# Fitting an antibody to a DUF3892 domain

A phenylalanine on a helix, with a lysine and a glutamine nearby, marks this site on the DUF3892 domain-containing protein from Flavobacterium. The site also spans strands, loops and the N terminus. The binder was an antibody Fv.

Target sequence: MERYYISQVRKDIHGVVTDVMLHFSNSQTLSIIGIKNTAFVIQLINSGNSVYTMIWGYPTWHSGAEVSVVRSADGRSYLRTNRNQNDRDNLDNLFPLQN

Starting design: VH: QVQLQQSDAELVKPGASVKISCKASGYDFEFFSMHWVKQKPEQGLEWIGYIRPFEDYTKYNEKFKGKATLTADKSSSTAYMQLNSLTSEDSAVYFCKMDFAGYWGQGTTLTVSS VL: DIVMTQSQKFMSTSLGNRVSVTCKASQNIGNYLAWFQQKPGQSPKTLIYSASTRHSGVPDRFTGSGSGTDFTLTINNVQSEDLAEYFCQQYYSSPYTFGGGTKLEIK

The predicted pose of the binder on its target:
């Protein structure tokens, strides 16, 4: 199953995610896409792609929570995770990107 | 905005090959899958395969392995589908499509006639 | 291969009515289901993805519902421009198969 994964995030001073470390999986391999901004990820989701958080849990990566697009009344779009049983999987709780 | 512009209709003889192009604009071409779809009036729609330009990865419907070859040129944001050993069964309209649920090209009509 | 069945090949309705186009998968595909509209002489246009999410620019009178094996595209307040053929496609497992299509006529 084709999926994208976010392993790390960058936030602005208000705690809003602005950039992510993005990966792609075709169910056999996991490739590194690189650092992409929120608008890029929104376009992926809006093109029918599945995006999940990805959590390191020695000795391997584990699939986390699904990432979705939320649209505010003013027309702006944001990323957020659907809550699951593990808050560690939330987009807000991923490791930070290096500057 | 996102636009997929396909090459013109083709009229070819059986046994020949054809290469259909799909030029993308309005998004970062190399990081999205480009899908190809065949449409015949009596047989509906068939998924042929996709290419991921960044990874240079292709996935094919087994039915089209050996018939279709998918390639991409990242520098020109253009995807290609080559169809080999053409027969009348290959006469159809062929579409490119951005990802699973993105935008569609305008279609390229292929007519294979003796 | 996952077979996608659209049991209604033709449907006829009047302006302002509500119609439902159905699509059934031969196995559980979760929500990996898209709906496309193809007007006569045109290429397909994406309406719905993830079973229920409208693609950009699609009027809200188009709604998608269902999960697993049974899916429905509902068109509320049918307009004359809704004359088209409607296809479902699963993108759960390769090959990503389409339904046979449903042609909607407006009386």
């Amino acid at each position: 199953m084709e999926r994208y994964y976010i392993s790390q995030v960058r936030k602005d001073i208000h705690g809003v995610v602005t950039d992510v470390m993005l990966h792609f999986s075709n169910s056999q391999t996991l490739s590194i896409i690189g650092i992409k901004n929120t608008a890029f990820v929104i376009q992926l989701i809006n093109s029918g792609n599945s995006v999940y958080t990805m959590i390191w849990g020695y000795p391997t990566w584990h699939s986390g929570a699904e990432v979705s697009v939320v649209r505010s009344a003013d027309g702006r779009s944001y990323l957020r995770t659907n809550r699951n049983q593990n808050d560690r999987d939330n987009l807000d709780n991923l490791f930070p990107l290096q500057n | 905005q996102v636009q997929l512009q396909q090459s013109d209709a083709e009229l070819v003889k059986p046994g020949a090959s054809v290469k259909i192009s799909c030029k993308a604009s309005g998004y970062d071409f190399e990081f999205f899958s480009m899908h190809w779809v065949k449409q015949k009036p009596e047989q509906g729609l068939e998924w042929i395969g996709y290419i991921r330009p960044f990874e240079d990865y292709t996935k094919y419907n087994e039915k089209f392995k050996g018939k279709a070859t998918l390639t991409a040129d990242k520098s020109s944001s253009t995807a290609y589908m080559q169809l080999n050993s053409l027969t009348s069964e290959d006469s159809a309209v062929y579409f490119c499509k951005m990802d699973f649920a993105g935008y569609w090209g305008q279609g390229t009509t292929l007519t294979v006639s003796s | 291969d996952i077979v996608m069945t659209q049991s209604q090949k033709f449907m006829s309705t009047s302006l302002g009515n509500r119609v439902s186009v159905t699509c059934k998968a031969s196995q559980n595909i979760g929500n990996y289901l898209a709906w496309f509209q193809q007007k006569p002489g045109q290429s397909p246009k994406t309406l719905i993805y993830s079973a229920s999410t409208r693609h950009s620019g699609v009027p809200d009178r188009f709604t998608g519902s269902g999960s697993g094996t049974d899916f429905t595209l509902t068109i509320n307040n049918v307009q004359s421009e809704d004359l088209a053929e409607y296809f479902c496609q699963q993108y759960y497992s390769s090959p990503y198969t389409f339904g046979g299509g449903t042609k909607l006529e407006i009386k």

All structures and outcomes were computed, and none was confirmed by experiment. Each trial edited the best design so far, called the reference. Binder residues are labelled heavy-chain or light-chain and numbered sequentially along each chain.

## Trial 1

The binder was changed by heavy-chain F32E + light-chain Y32F, and predicted binding was severely impaired. Heavy-chain F32 had rested against target F40, Q43 and L44, and light-chain Y32 against target M1. The variant could not be placed reliably. A charge on that largely nonpolar helix face was a plausible cause, although neither edit was isolated.

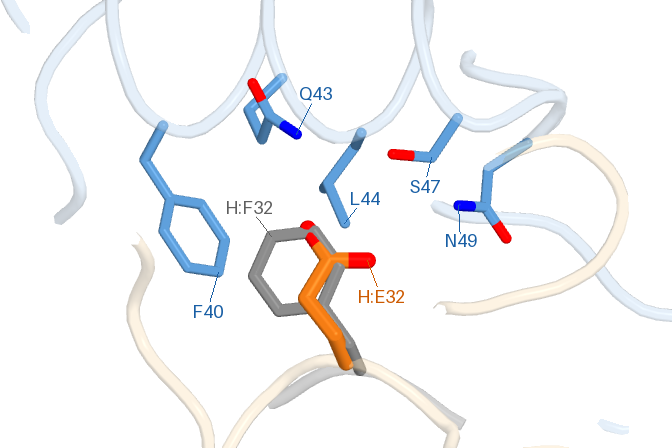
Heavy-chain F32E, with the old side chain in gray, the new in orange, and target residues including F40, Q43 and L44 in blue. Here and below, any dashes link polar atoms that lie close in one sampled model; only those that persist from model to model count as bonds in the text.

## Trial 2

The heavy-chain R52W + light-chain Y32H + Y92W variant was predicted to be a much weaker binder than the reference. Heavy-chain R52 had hydrogen-bonded to target Y4 and lain against F24, while both light-chain tyrosines had touched target M1. No dependable pose emerged, so the new contacts were unknown.

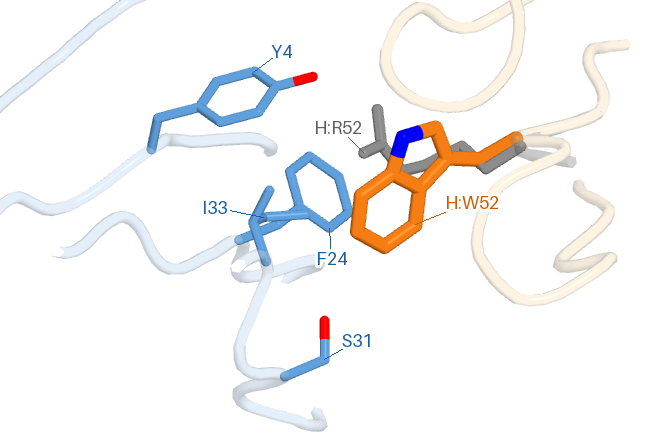
Heavy-chain R52W, laid onto the reference pose, near target Y4, F24, S31 and I33.

## Trial 3

The binder carrying heavy-chain F32Y + R52L underperformed the reference in predicted binding. The tyrosine kept the helix contacts, reached target S47 and hydrogen-bonded to the backbone of target F40. The leucine still met target F24 but could not bond to Y4. Losing the arginine may have outweighed the gains, or the added hydroxyl may have carried its own cost.

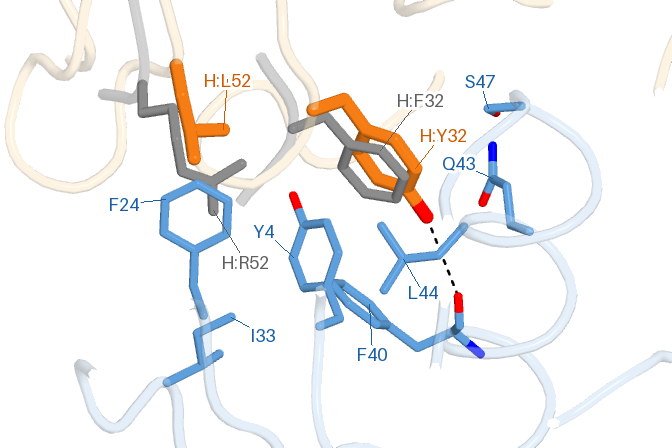
Heavy-chain F32Y + R52L among target Y4, F24, F40, Q43, L44 and S47.

## Trial 4

Carrying heavy-chain R52S + M98V + light-chain Y32P, the binder was predicted to bind far worse than the reference. The arginine had engaged target Y4 and F24, the methionine Q43, and the tyrosine M1. All the replacements were smaller and may have left gaps, but the pose was too uncertain to tell.

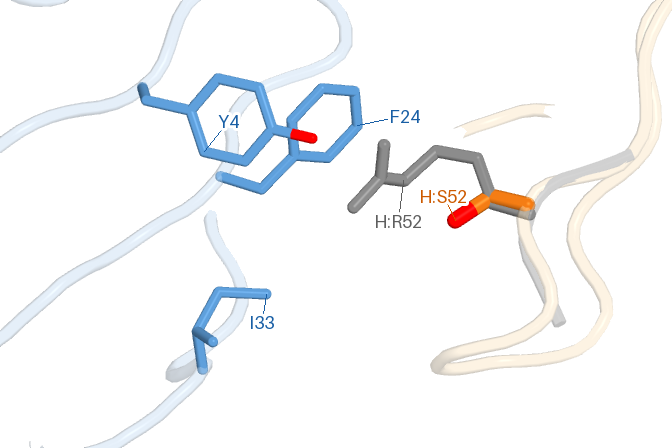
Heavy-chain R52S, laid onto the reference pose, near target Y4, F24 and I33.

## Trial 5

Heavy-chain F31W + G102S + light-chain Y49N weakened modelled binding. The tryptophan stayed against target I33, K36 and F40 but lost the backbone hydrogen bond to Y4, and the salt bridge from heavy-chain D28 to target K36 disappeared. The serine made fuller contact with target S47, whereas the asparagine gave up packing against target I45, N46 and G48, bonding only to the N46 backbone. The bulkier ring may have disturbed its neighbours, but the edits' effects could not be separated.

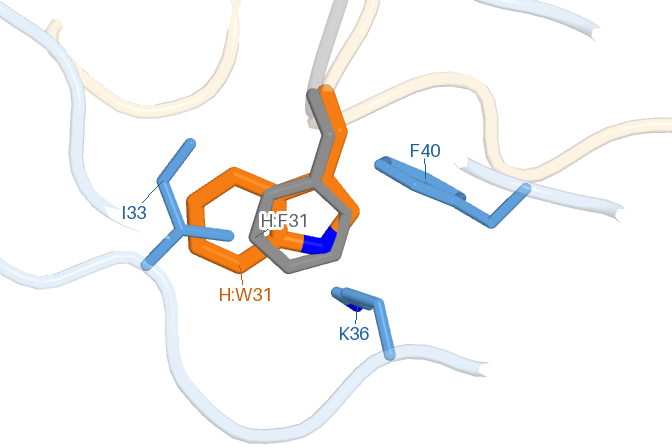
Heavy-chain F31W beside target I33, K36 and F40.

## Trial 6

The predicted effect of heavy-chain Y57K + light-chain Y49P, judged against the reference, was roughly neutral. The lysine exchanged contact with target N26 for a salt bridge to E2. The proline touched target N46 but lost the hydrogen bonds to I45 and N46. Gains and losses may have cancelled, and the starting design remained the reference.

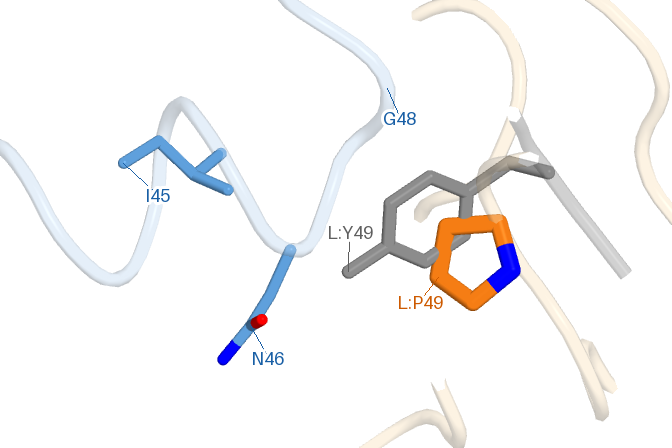
Light-chain Y49P beside target I45, N46 and G48.

## Trial 7

The binder was changed by heavy-chain D28E + E55L, and predicted binding was enhanced. The longer glutamate preserved the salt bridge to target K36 and the contact with F40. The leucine traded a hydrogen bond to target S31 for nonpolar contact with F24, while heavy-chain R52 gained a salt bridge to target E2. Removing a nearby acid may have freed that arginine, though neither edit was tested alone. Both were carried forward.

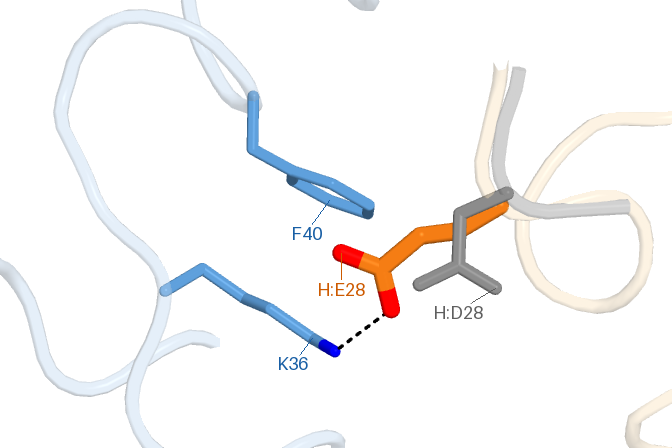
Heavy-chain D28E beside target K36 and F40.

## Trial 8

The light-chain Y49R variant was a stronger predicted binder than the reference. In the reference, this framework tyrosine lay against target I45 and N46 and hydrogen-bonded to N46. Arginine did the same and restored a bond to the target I45 backbone seen in the starting design. A long, flexible donor plausibly suited the carbonyls at the helix end. The edit was kept.

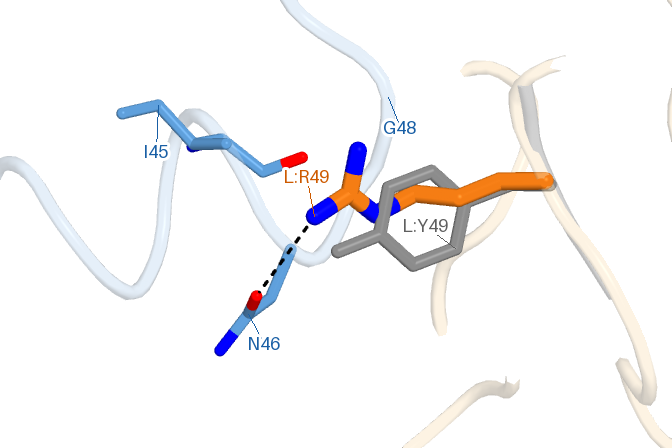
Light-chain Y49R beside target I45, N46 and G48.

## Trial 9

With heavy-chain Y27F + F31I + R52L, the binder greatly underperformed the reference in predicted binding. Heavy-chain residue 27 only grazed target Q43, before and after. The isoleucine kept its backbone bond to target Y4 but lost I33 and F40, and the leucine retained target F24 without the polar links to E2 and Y4. Either loss could have contributed.

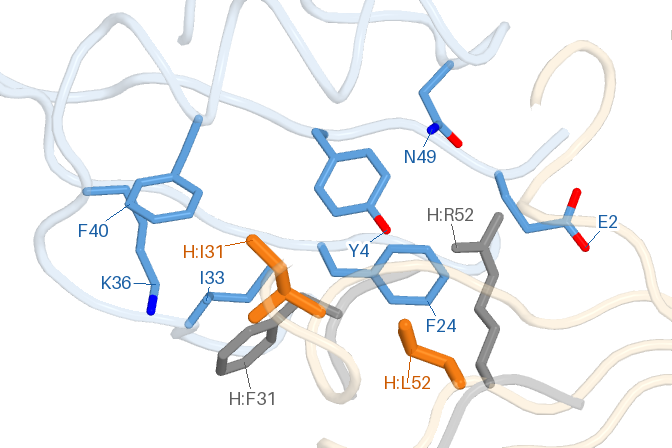
Heavy-chain F31I + R52L among target E2, Y4, F24, I33, K36 and F40.

## Trial 10

Carrying heavy-chain F100Y + light-chain R49V, the binder was expected to bind much like the reference. The tyrosine kept the backbone bond to target S47, added a hydrogen bond to E2 and touched G48. The valine retained only packing against target N46. New contacts, including a bond from light-chain Y32 to target S50, may have offset the arginine's lost hydrogen bonds. Neither edit was kept.

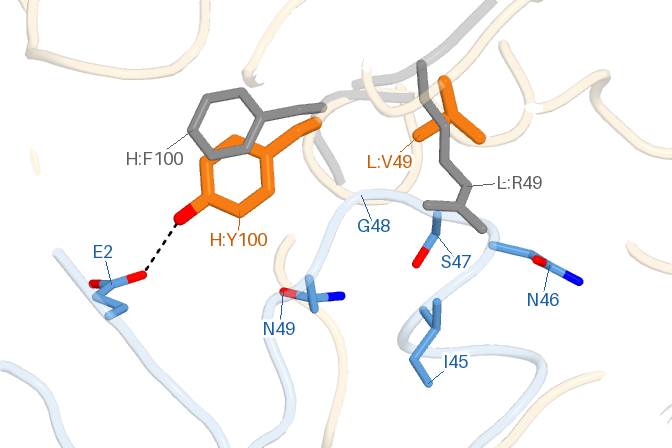
Light-chain R49V + heavy-chain F100Y near target E2, I45, N46, S47 and G48.

## Trial 11

Heavy-chain Y27E + light-chain Y91S greatly weakened computed binding. The tyrosines had merely brushed target Q43 and G48, respectively, and neither replacement made a lasting contact. Heavy-chain F54 lost target F24, and heavy-chain M98 lost target Q43. These changes hardly explained so large a drop; the rings may have supported the antibody's own loops.

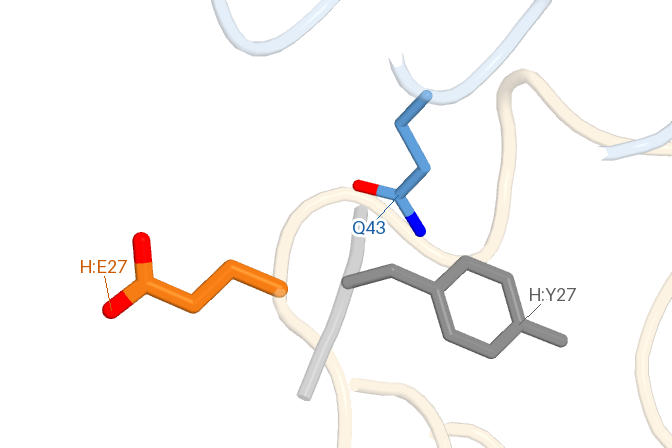
Heavy-chain Y27E near target Q43.

## Trial 12

The predicted effect of heavy-chain F31Y + Y50N + D56G on binding was an improvement over the reference. The new tyrosine preserved contacts with target Y4, I33, K36 and F40. The asparagine gave up a hydrogen bond and packing with target E2, and heavy-chain position 56 had no stable contact in either form. Elsewhere, heavy-chain R52 gained a bond to target N49, and heavy-chain A101 settled against target S47. The benefit may therefore have been indirect. All three edits were carried forward.

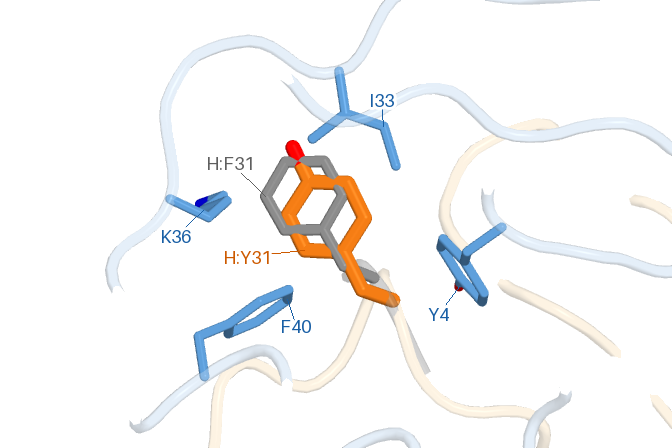
Heavy-chain F31Y beside target Y4, I33, K36 and F40.

## Trial 13

The binder was changed by heavy-chain Y31F + R52N, and a large impairment of predicted binding followed. Phenylalanine made the same contacts as the tyrosine. Asparagine, short and uncharged, lost the salt bridge to target E2 and the hydrogen bonds to Y4 and N49, and scarcely reached F24. Removal of the arginine was thus the likelier cause.

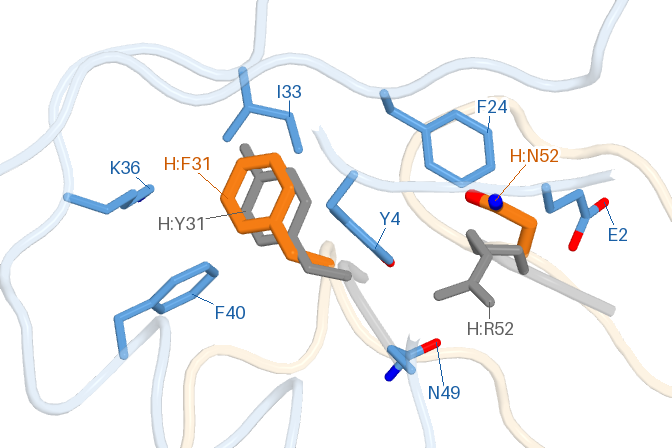
Heavy-chain Y31F + R52N among target E2, Y4, F24, F40 and N49.

## Trial 14

The heavy-chain G26S variant was essentially no different from the reference in predicted binding. Glycine and serine both sat at the fringe of target Q43, where a small side chain apparently had little to offer. The edit was not kept.

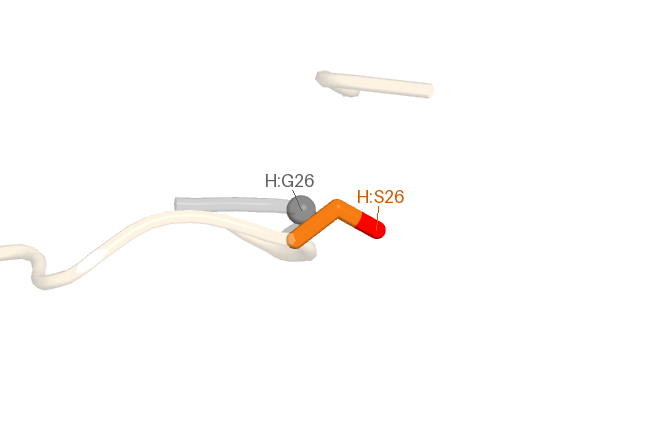
Heavy-chain G26S, with no target residue close enough to be drawn.

## Trial 15

The binder carrying heavy-chain F32L + L55F + G102S fell far short of the reference in modelled binding. The new leucine held target F40 and L44 but lost Q43. The phenylalanine spread from a marginal contact with target S31 onto F24, S31 and I33, while heavy-chain F54 lost target F24 and S31, suggesting competition for one surface. The serine met target S47 more fully, but heavy-chain R52 lost its bond to target N49.

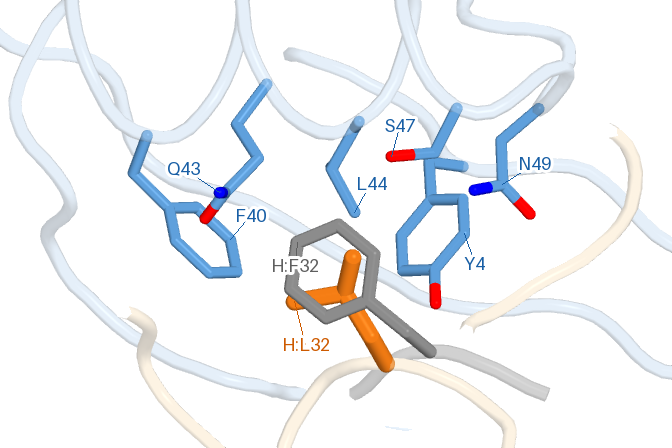
Heavy-chain F32L beside target F40, Q43 and L44.

## Trial 16

Carrying heavy-chain Y31A + F32I, the binder was predicted to bind far worse than the reference. Alanine kept the backbone bond to target Y4 and contact with F40 but no longer reached I33 or K36. Isoleucine held target Q43 and L44 but lost F40. Removing both rings probably left this patch poorly covered.

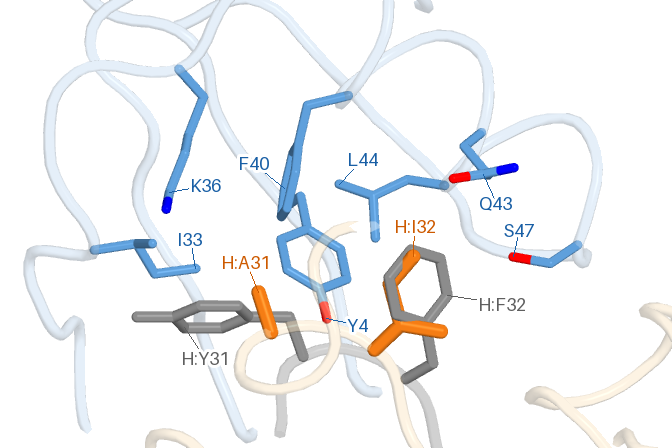
Heavy-chain Y31A + F32I among target I33, K36, F40, Q43 and L44.

## Trial 17

Heavy-chain Y31I + F54I + light-chain Y91F sharply weakened predicted binding. Heavy-chain I31 retained the tyrosine's partners, but heavy-chain I54 kept only target I33, losing F24 and S31. The light-chain edit removed a faint contact with target G48. Reduced coverage of the strands was the most visible explanation, though no edit was isolated.

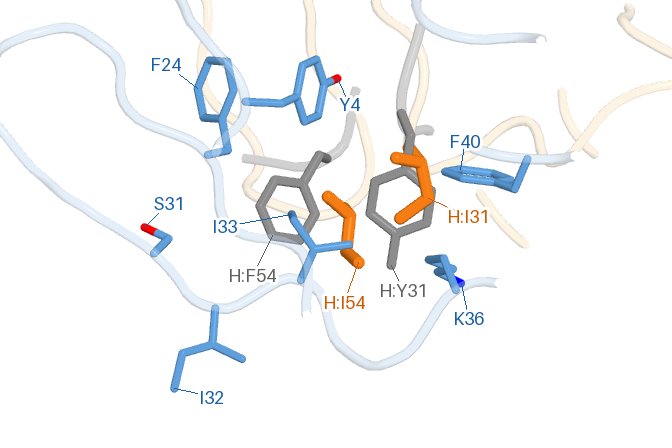
Heavy-chain Y31I + F54I among target F24, S31, I33, K36 and F40.

## Trial 18

The effect of heavy-chain N50D on predicted binding was about neutral. The asparagine had made no persistent contact, whereas the aspartate put a negative charge near target E2. Heavy-chain K59 gained a salt bridge to that same glutamate, perhaps balancing the repulsion. The reference was unchanged.

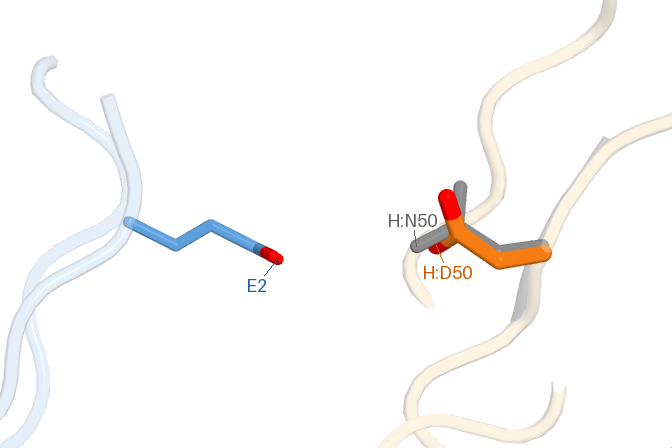
Heavy-chain N50D near target E2.

## The resulting design

The best design came from trial 12 and was predicted to bind far better than the start, with a confidently modelled interface. It carried heavy-chain D28E + F31Y + Y50N + E55L + D56G + light-chain Y49R.

Final design: VH: QVQLQQSDAELVKPGASVKISCKASGYEFEYFSMHWVKQKPEQGLEWIGNIRPFLGYTKYNEKFKGKATLTADKSSSTAYMQLNSLTSEDSAVYFCKMDFAGYWGQGTTLTVSS VL: DIVMTQSQKFMSTSLGNRVSVTCKASQNIGNYLAWFQQKPGQSPKTLIRSASTRHSGVPDRFTGSGSGTDFTLTINNVQSEDLAEYFCQQYYSSPYTFGGGTKLEIK

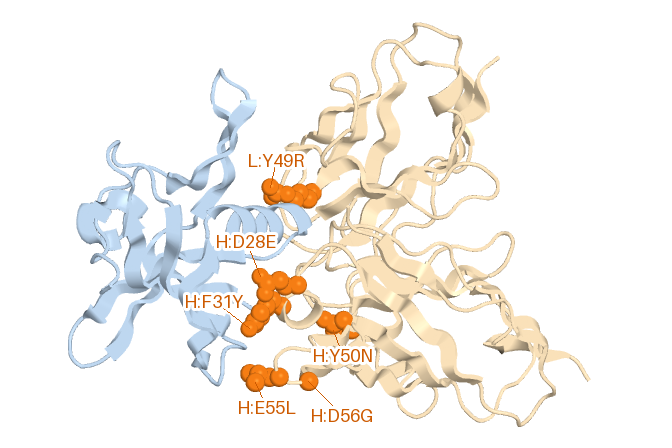
The whole final complex, with the target in pale blue, the binder in pale orange and side chains that differ from the start as orange spheres.

## What this target wants from a binder

The predictions favored aromatic side chains over the target's nonpolar surface: tyrosine or phenylalanine at heavy-chain 31 against target I33, K36 and F40, phenylalanine at heavy-chain 32 against target F40, Q43 and L44, and phenylalanine at heavy-chain 54 across target F24, S31 and I33.

Around these rings, they favored arginine at heavy-chain 52 for target E2, Y4 and N49, and an acid at heavy-chain 28 for target K36. Heavy-chain D99 bonded to target S47 and N49, while heavy-chain F100 and A101 held target S47 through backbone bonds. Arginine at light-chain 49, facing target I45 and N46, gave the only gain traced to a single edit, although smaller residues there were tolerated alongside other changes.

The predictions disfavored every variant that replaced heavy-chain F32 or R52, put an aliphatic residue or tryptophan at heavy-chain 31, or shrank heavy-chain F54. The same held for variants altering heavy-chain Y27 or light-chain Y91, despite their slight target contact. These warnings all came from combined edits, so they are firmest where the pattern recurred most, at heavy-chain 31, 32 and 52.